Student: The target is a bacterial acyl carrier protein, with this sequence: MNRDAIFDVLVGHTREILPELGDRQIRSEDRLADLGANSVDRAEIVMLTLESLSLRLPLVETSGPNNLGELADLLHARLQHA

The starting antibody Fv is: VH: QVQLQESGPGLVKPSETLSLTCTVSGFSISGPLLHWVRQAPGKGLEWLGVIFGDGITIYNTPFTSRLTISVDTSKNQFSLKLSSVTAADTAVYYCARRSHIPLEHWGQGTLVTVSS VL: EIVLTQSPDFQSVTPKEKVTITCRASQSVDLRLHWYQQKPDQSPKLLIKHASTLLSGIPSRFSGSGSGTDFTLTINSLEAEDAATYYCQQLYTDLATFGQGTKLEIK

The predicted pose of the binder on its target:
Amino acid sequence: MNRDAIFDVLVGHTREILPELGDRQIRSEDRLADLGANSVDRAEIVMLTLESLSLRLPLVETSGPNNLGELADLLHARLQHA
Amino acid sequence: QVQLQESGPGLVKPSETLSLTCTVSGFSISGPLLHWVRQAPGKGLEWLGVIFGDGITIYNTPFTSRLTISVDTSKNQFSLKLSSVTAADTAVYYCARRSHIPLEHWGQGTLVTVSS
Amino acid sequence: EIVLTQSPDFQSVTPKEKVTITCRASQSVDLRLHWYQQKPDQSPKLLIKHASTLLSGIPSRFSGSGSGTDFTLTINSLEAEDAATYYCQQLYTDLATFGQGTKLEIK
Repeated sequence: MNRDAIFDVLVGHTREILPELGDRQIRSEDRLADLGANSVDRAEIVMLTLESLSLRLPLVETSGPNNLGELADLLHARLQHA
Repeated sequence: QVQLQESGPGLVKPSETLSLTCTVSGFSISGPLLHWVRQAPGKGLEWLGVIFGDGITIYNTPFTSRLTISVDTSKNQFSLKLSSVTAADTAVYYCARRSHIPLEHWGQGTLVTVSS
Repeated sequence: EIVLTQSPDFQSVTPKEKVTITCRASQSVDLRLHWYQQKPDQSPKLLIKHASTLLSGIPSRFSGSGSGTDFTLTINSLEAEDAATYYCQQLYTDLATFGQGTKLEIK
């Protein structure tokens, strides 16, 4: 699965958890906190995304990225090593 | 099918530690968030805290000094410990699972009575 | 802490009536307000998520509305089986909270 497909999965779960987003465009530079996610919301979005990717990764190892694009890059790199 | 079951002693003496276990099946314990909620007899629901699959916890403010929530992924179990209990801690204790649906699955609850 | 205040605390209701329960949040929770039904000696059951979205299997007589601080649960034609206590809950902040509950009894 390429990086753009992973980003689309991540955005899909983000919209599911944050209903206020509606049809708002979500871009790589967007941060989950700036989109209205609290820490429980972020954890759920990431865990749902990991489940969709069939990727076993501790949540703490996803804390480095500063935006959704960097998070997609991290998940992409981890999928290639799984 | 997701299943949650609370267990523990029904009676606890004042000043002792209340200890409960939530046994889970039908989902990956590394993924979902598990909440603990209690309800005093005849009263409303009171949120106690949440634990992430990796063991990070968030506790309701009144309980931060007395509450410990933990997880044992090898046993598919979550645990709650509440120290220094009083009669005010008498309640039915629930565990509940959040996925993309808020608190969709609840255990049946277990009554804990704090009495001398 | 976000305090959720429900109104009324208790209401005695007649079948087929329209029943309205309100939930007011002490600060905005956007759409992250959820409604639960609890029958005596049972665990709570989620009825409505995100203010207005009915869960699968919930009768269409239940509806929810509102955003921000003011929310409403409506039962458009009450049935005897709807006698229960109803709770609102917010999951907007990390410290989830419940309203104090609204008990409906059938006359």

Where on the target does it sit?

Tutor: On several helices and their adjoining loops. The site includes acidic E16, E20, D41 and E44, polar N38 and S39, and nonpolar P19, V40, M47 and L59. Numbering is sequential along each chain; antibody residues carry VH or VL, and the rest are the target's. All structures and effects on binding here come from computation, not experiment.

Student: What happens with VL R32→V?

Tutor: This CDR-L1 arginine forms salt bridges with E20 and D41, lies against P19 and E20, and hydrogen-bonds to the G36 backbone. With valine, predicted binding is far weaker than for the starting sequence, which remains the parent sequence. The variant cannot be placed reliably on the target, probably because a short, uncharged side chain cannot link the two carboxylates.

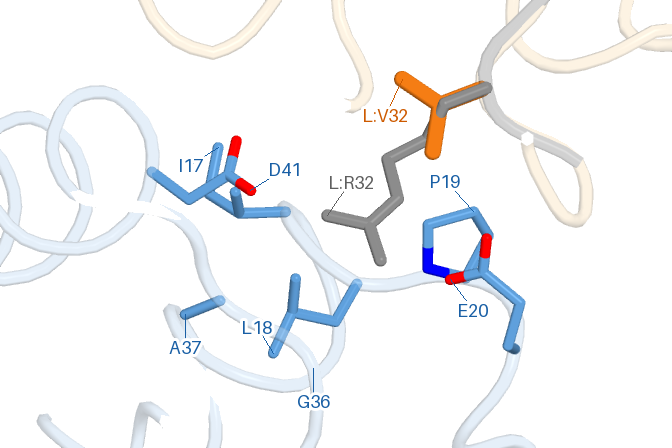
VL R32→V is overlaid on the earlier pose near target P19, E20, G36 and D41, with the old side chain gray, the new one orange and target residues blue. The close-ups each come from a single predicted structure, whose polar contacts are dashed; the discussion ignores those that don't recur across predictions.

Student: And VL D30→G, in the same loop?

Tutor: The aspartate rests against E20, putting two negative charges close together. The variant is predicted to bind far better and becomes the parent sequence. Glycine only grazes E20, and VL L91 gains a backbone hydrogen bond to N38. Relief of charge repulsion is the likely reason.

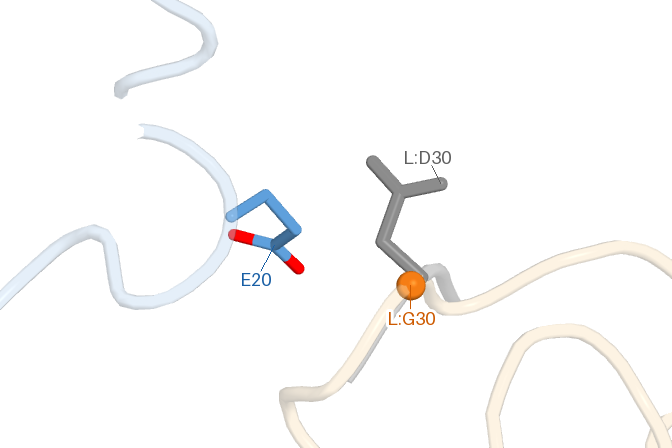
VL D30→G is shown beside target E20.

Student: With that glycine in place, what does VL R32→I do?

Tutor: The arginine still pairs with E20 and D41 and contacts P19 and G36. Replacing it makes predicted binding much weaker, so it stays. No dependable pose emerges for isoleucine. As with valine, hydrophobic bulk seems a poor substitute for charge and reach.

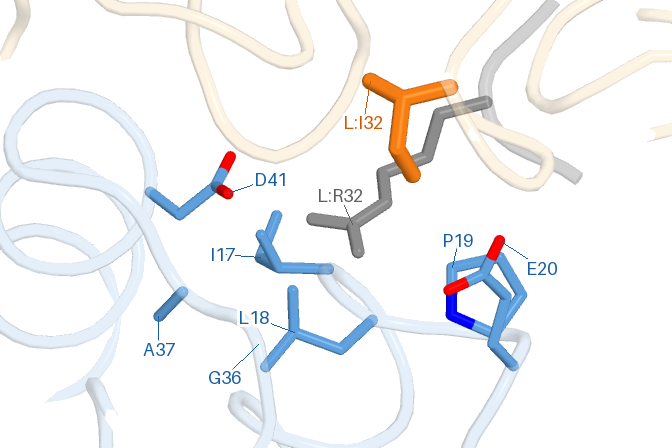
VL R32→I appears with target P19, E20, G36 and D41.

Student: What about VL L31→V?

Tutor: The leucine lies against P19 and E20, and its backbone hydrogen-bonds to E20. This variant is predicted to bind far worse and is dropped. Valine keeps those contacts, and VH D54 even gains one with L59, so the contacts do not explain the loss.

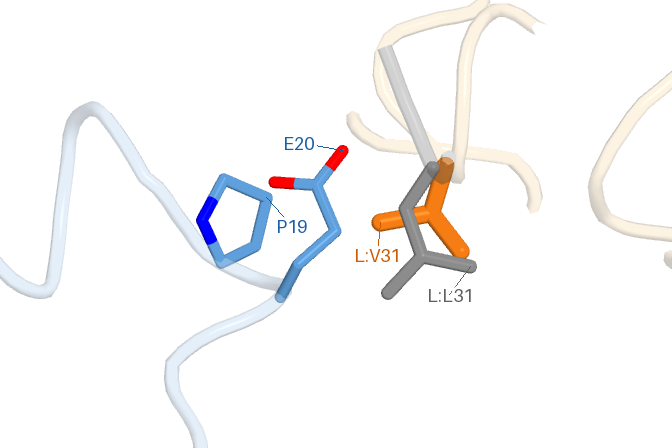
VL L31→V is drawn next to target P19 and E20.

Student: And the combination VL V29→L/L31→V?

Tutor: VL V29 only brushes E20, while VL L31 sits against P19 and E20. Predicted binding is much weaker than for the parent sequence, and neither change is kept. There is no trustworthy pose to interpret. Since VL L31→V is already costly alone, I can say only that VL V29→L does not rescue it.

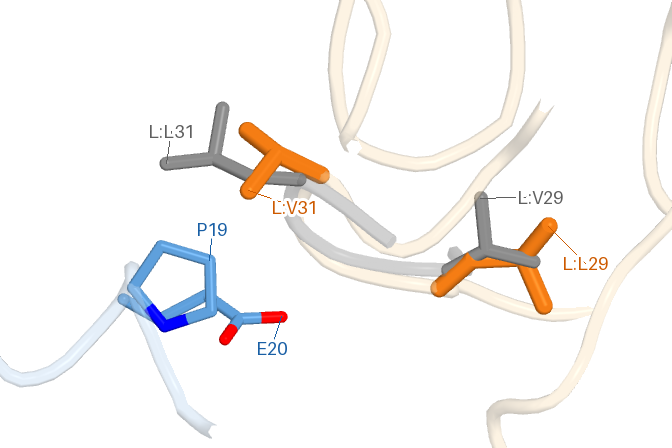
VL V29→L/L31→V is shown with target P19 and E20.

Student: In the other chain, how does VH G31→Y fare?

Tutor: This CDR-H1 glycine scarcely reaches M47. Tyrosine gives far stronger predicted binding and joins the parent sequence. It nestles against M47, L50 and L59 and hydrogen-bonds to the L57 backbone. VH D54 also gains contact with P58 and L59, including a hydrogen bond to the L59 backbone. The ring probably covers a hydrophobic patch that glycine leaves open.

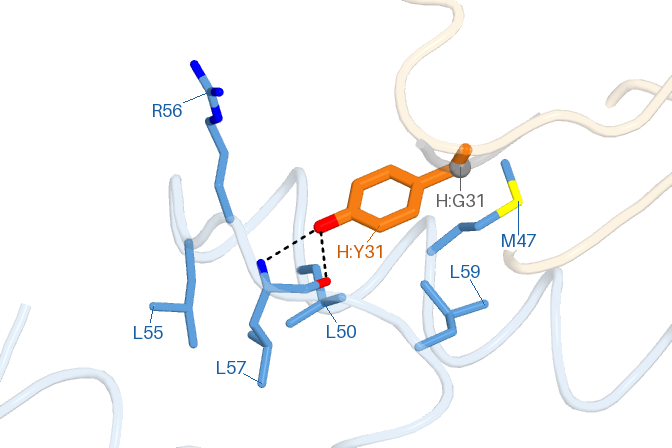
VH G31→Y appears among target M47, L50, L55, L57 and L59.

Student: What follows from VH R98→G?

Tutor: This CDR-H3 arginine makes salt bridges with D41 and E44 and leans on V40 and E44. The variant is predicted to bind worse, so arginine is retained. Glycine hardly meets E44, and although VH H100 picks up I17, VL D94 loses its packing against N38 and a hydrogen bond to the V40 backbone. Leaving the acidic helix without this positive partner is the likely cost.

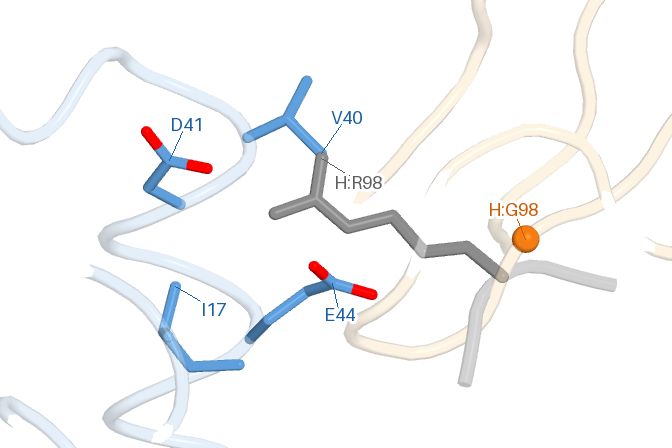
VH R98→G is shown with target I17, V40, D41 and E44.

Student: What about VH F52→D/I101→G?

Tutor: VH F52, in CDR-H2, contacts S39, V40 and A43. VH I101, in CDR-H3, touches I17 and hydrogen-bonds through its backbone to E44. Together the changes make predicted binding stronger, and both are carried forward. The aspartate sits against L59, the glycine keeps the bond to E44, and VL D94 loses its bond to the V40 backbone. These contacts offer no clear reason for the gain, and neither change can be credited alone.

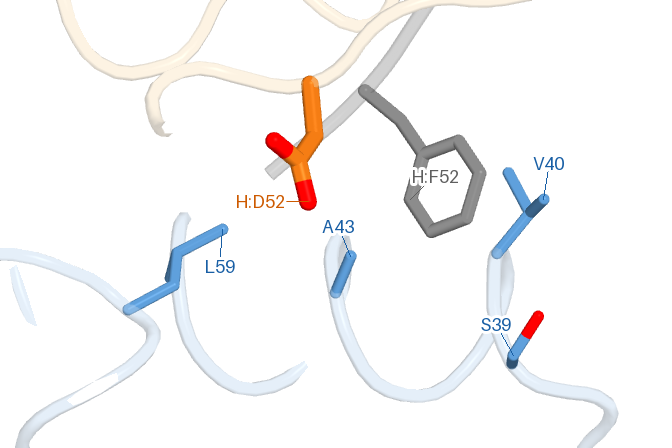
VH F52→D is drawn with target S39, V40, A43 and L59.

Student: How does VH S28→T compare with that parent sequence?

Tutor: The serine, in CDR-H1, just skims R56. Predicted binding is about the same, so serine stays. Threonine makes only a glancing contact with E51, which suggests a peripheral position.

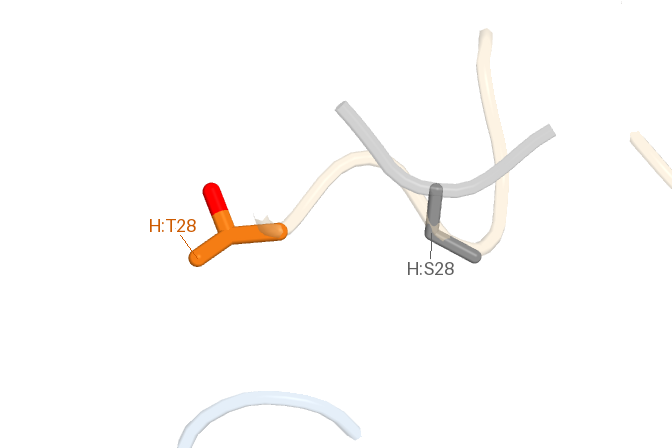
VH S28→T is shown with the earlier antibody overlaid on the new pose and no target residue close enough to draw.

Student: And VL T93→H, in CDR-L3?

Tutor: The threonine's backbone hydrogen-bonds to N38. The variant is predicted to bind about equally well and is not adopted. Histidine has little contact with N38, so that particular bond may be dispensable.

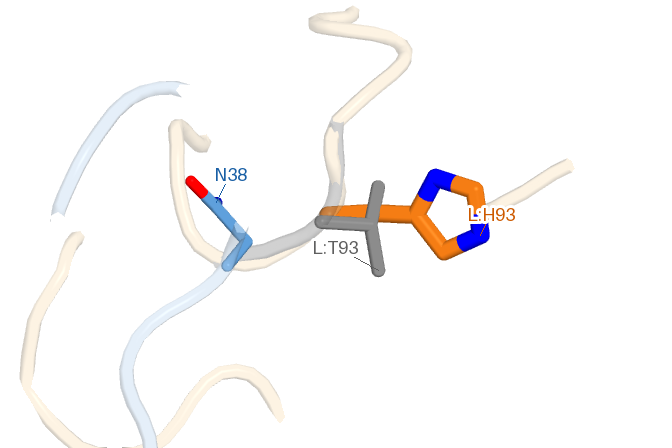
VL T93→H appears beside target N38.

Student: What about its neighbor, VL D94→N?

Tutor: The aspartate rests on N38 and hydrogen-bonds to both the side chain and backbone of S39. Predicted binding hardly moves, and the parent sequence stands. Asparagine preserves those contacts, though VL L91 and VL T93 lose their backbone bonds to N38. Hydrogen bonding seems to matter more here than charge.

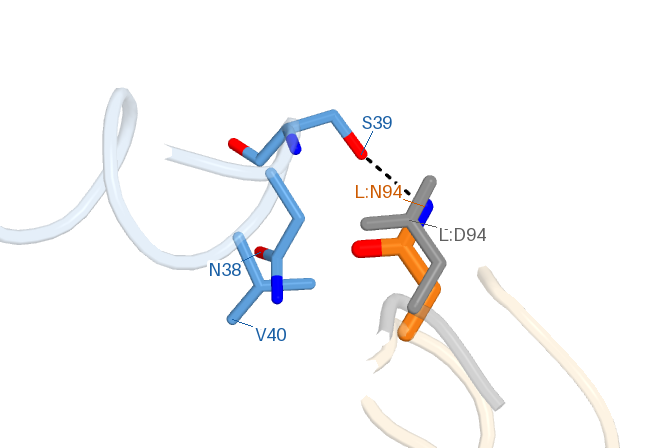
VL D94→N is shown with target N38, S39 and V40.

Student: What does VL T93→S do?

Tutor: Again the threonine starts with its backbone bond to N38. Serine leaves predicted binding essentially level and is not kept. It only grazes N38, while VL D94 regains its bond to the V40 backbone. With histidine also tolerated, this side chain appears to contribute little.

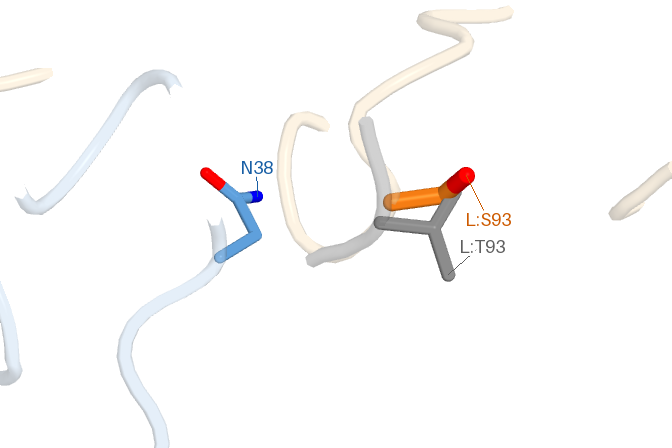
VL T93→S is drawn next to target N38.

Student: And VH R97→L?

Tutor: This CDR-H3 arginine has no persistent contact with the target. The variant is predicted to bind much as the parent sequence does, so arginine remains. Leucine has no lasting contact either, and VH L33 loses touch with M47. Positive charge apparently counts where it meets a carboxylate directly, as at VH R98.

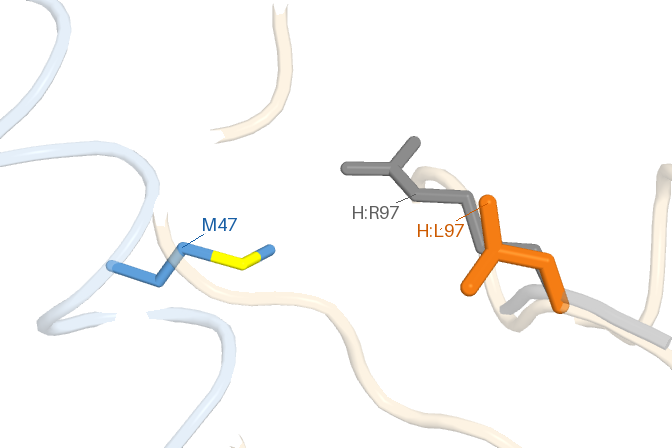
VH R97→L appears with target M47.

Student: How about VH E104→F?

Tutor: The glutamate, also in CDR-H3, does not consistently touch the target. There is no appreciable difference in predicted binding, and the change is left out. Phenylalanine finds no partner either. Unlike VL D30, this acid presumably has little repulsion to relieve.

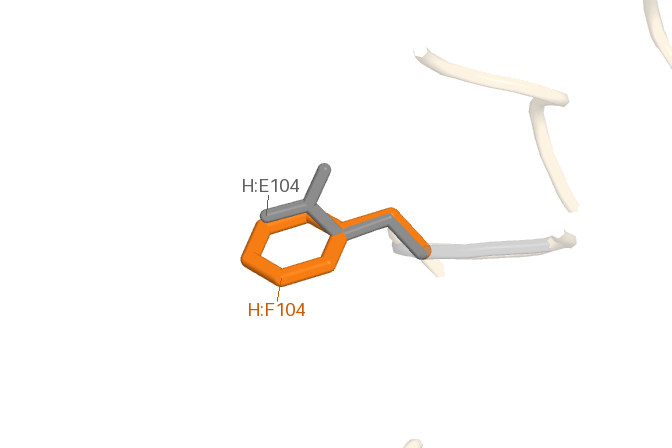
VH E104→F is shown with no target residue near enough to draw.

Student: And VH S28→Y?

Tutor: The serine has just its faint contact with R56. Predicted binding is again similar, so serine is retained. Tyrosine makes no stable contact; as the threonine variant suggests, this position probably lies too far out to matter.

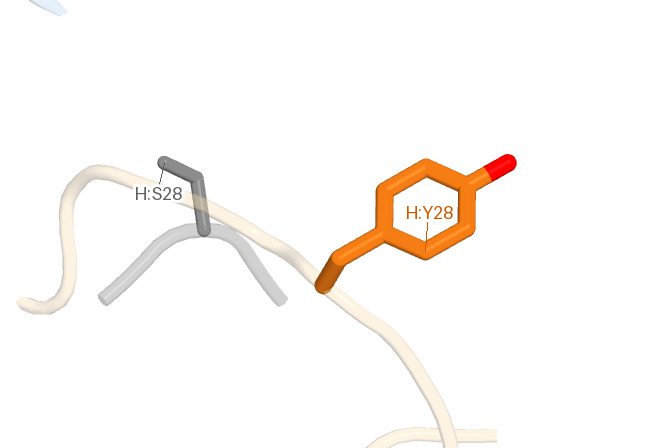
VH S28→Y is shown with the earlier antibody overlaid on the new pose and no target residue within drawing range.

Student: Which sequence comes out best overall?

Tutor: The one carrying VL D30→G and VH G31→Y/F52→D/I101→G. It is predicted to bind far better than the starting Fv, with a confidently modelled interface. Its sequence is: VH: QVQLQESGPGLVKPSETLSLTCTVSGFSISYPLLHWVRQAPGKGLEWLGVIDGDGITIYNTPFTSRLTISVDTSKNQFSLKLSSVTAADTAVYYCARRSHGPLEHWGQGTLVTVSS VL: EIVLTQSPDFQSVTPKEKVTITCRASQSVGLRLHWYQQKPDQSPKLLIKHASTLLSGIPSRFSGSGSGTDFTLTINSLEAEDAATYYCQQLYTDLATFGQGTKLEIK

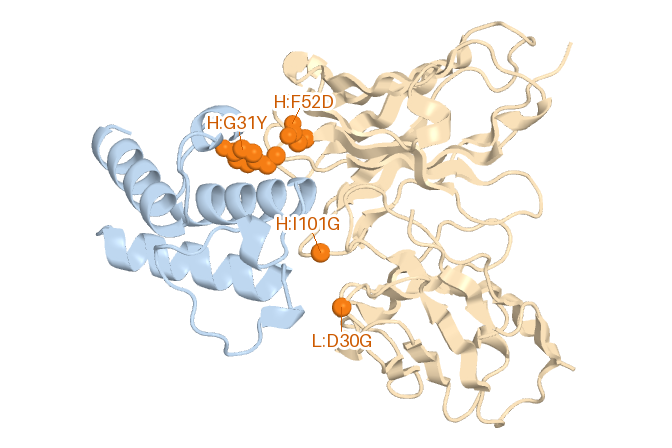
The whole final complex has the target in pale blue, the antibody in pale orange and side chains that differ from the start as orange spheres.

Student: So what does this target want from a binder?

Tutor: The predictions favor arginines that reach its acids: VL R32 for E20 and D41, and VH R98 for D41 and E44. They also favor leucine at VL 31, against P19 and E20, and tyrosine at VH 31, which in the final model covers M47 and L50 and hydrogen-bonds to the L55 backbone. VH D52 and VH G101 are favored as a pair.

Around these, the model places VH L33 against V40, A43, E44 and M47, VH D54 along the L59 and V60 backbone, and VH H100 by E16, E44 and L48, though no variant tests those positions. CDR-L3 holds N38 through backbone bonds and S39 through VL 94, where aspartate or asparagine serves.

The predictions argue against an acid at VL 30 beside E20, valine at VL 31, and trading either salt-bridging arginine for a shorter, uncharged residue. The changes at VH 28, VH 97, VH 104 and VL 93 make little difference to predicted binding.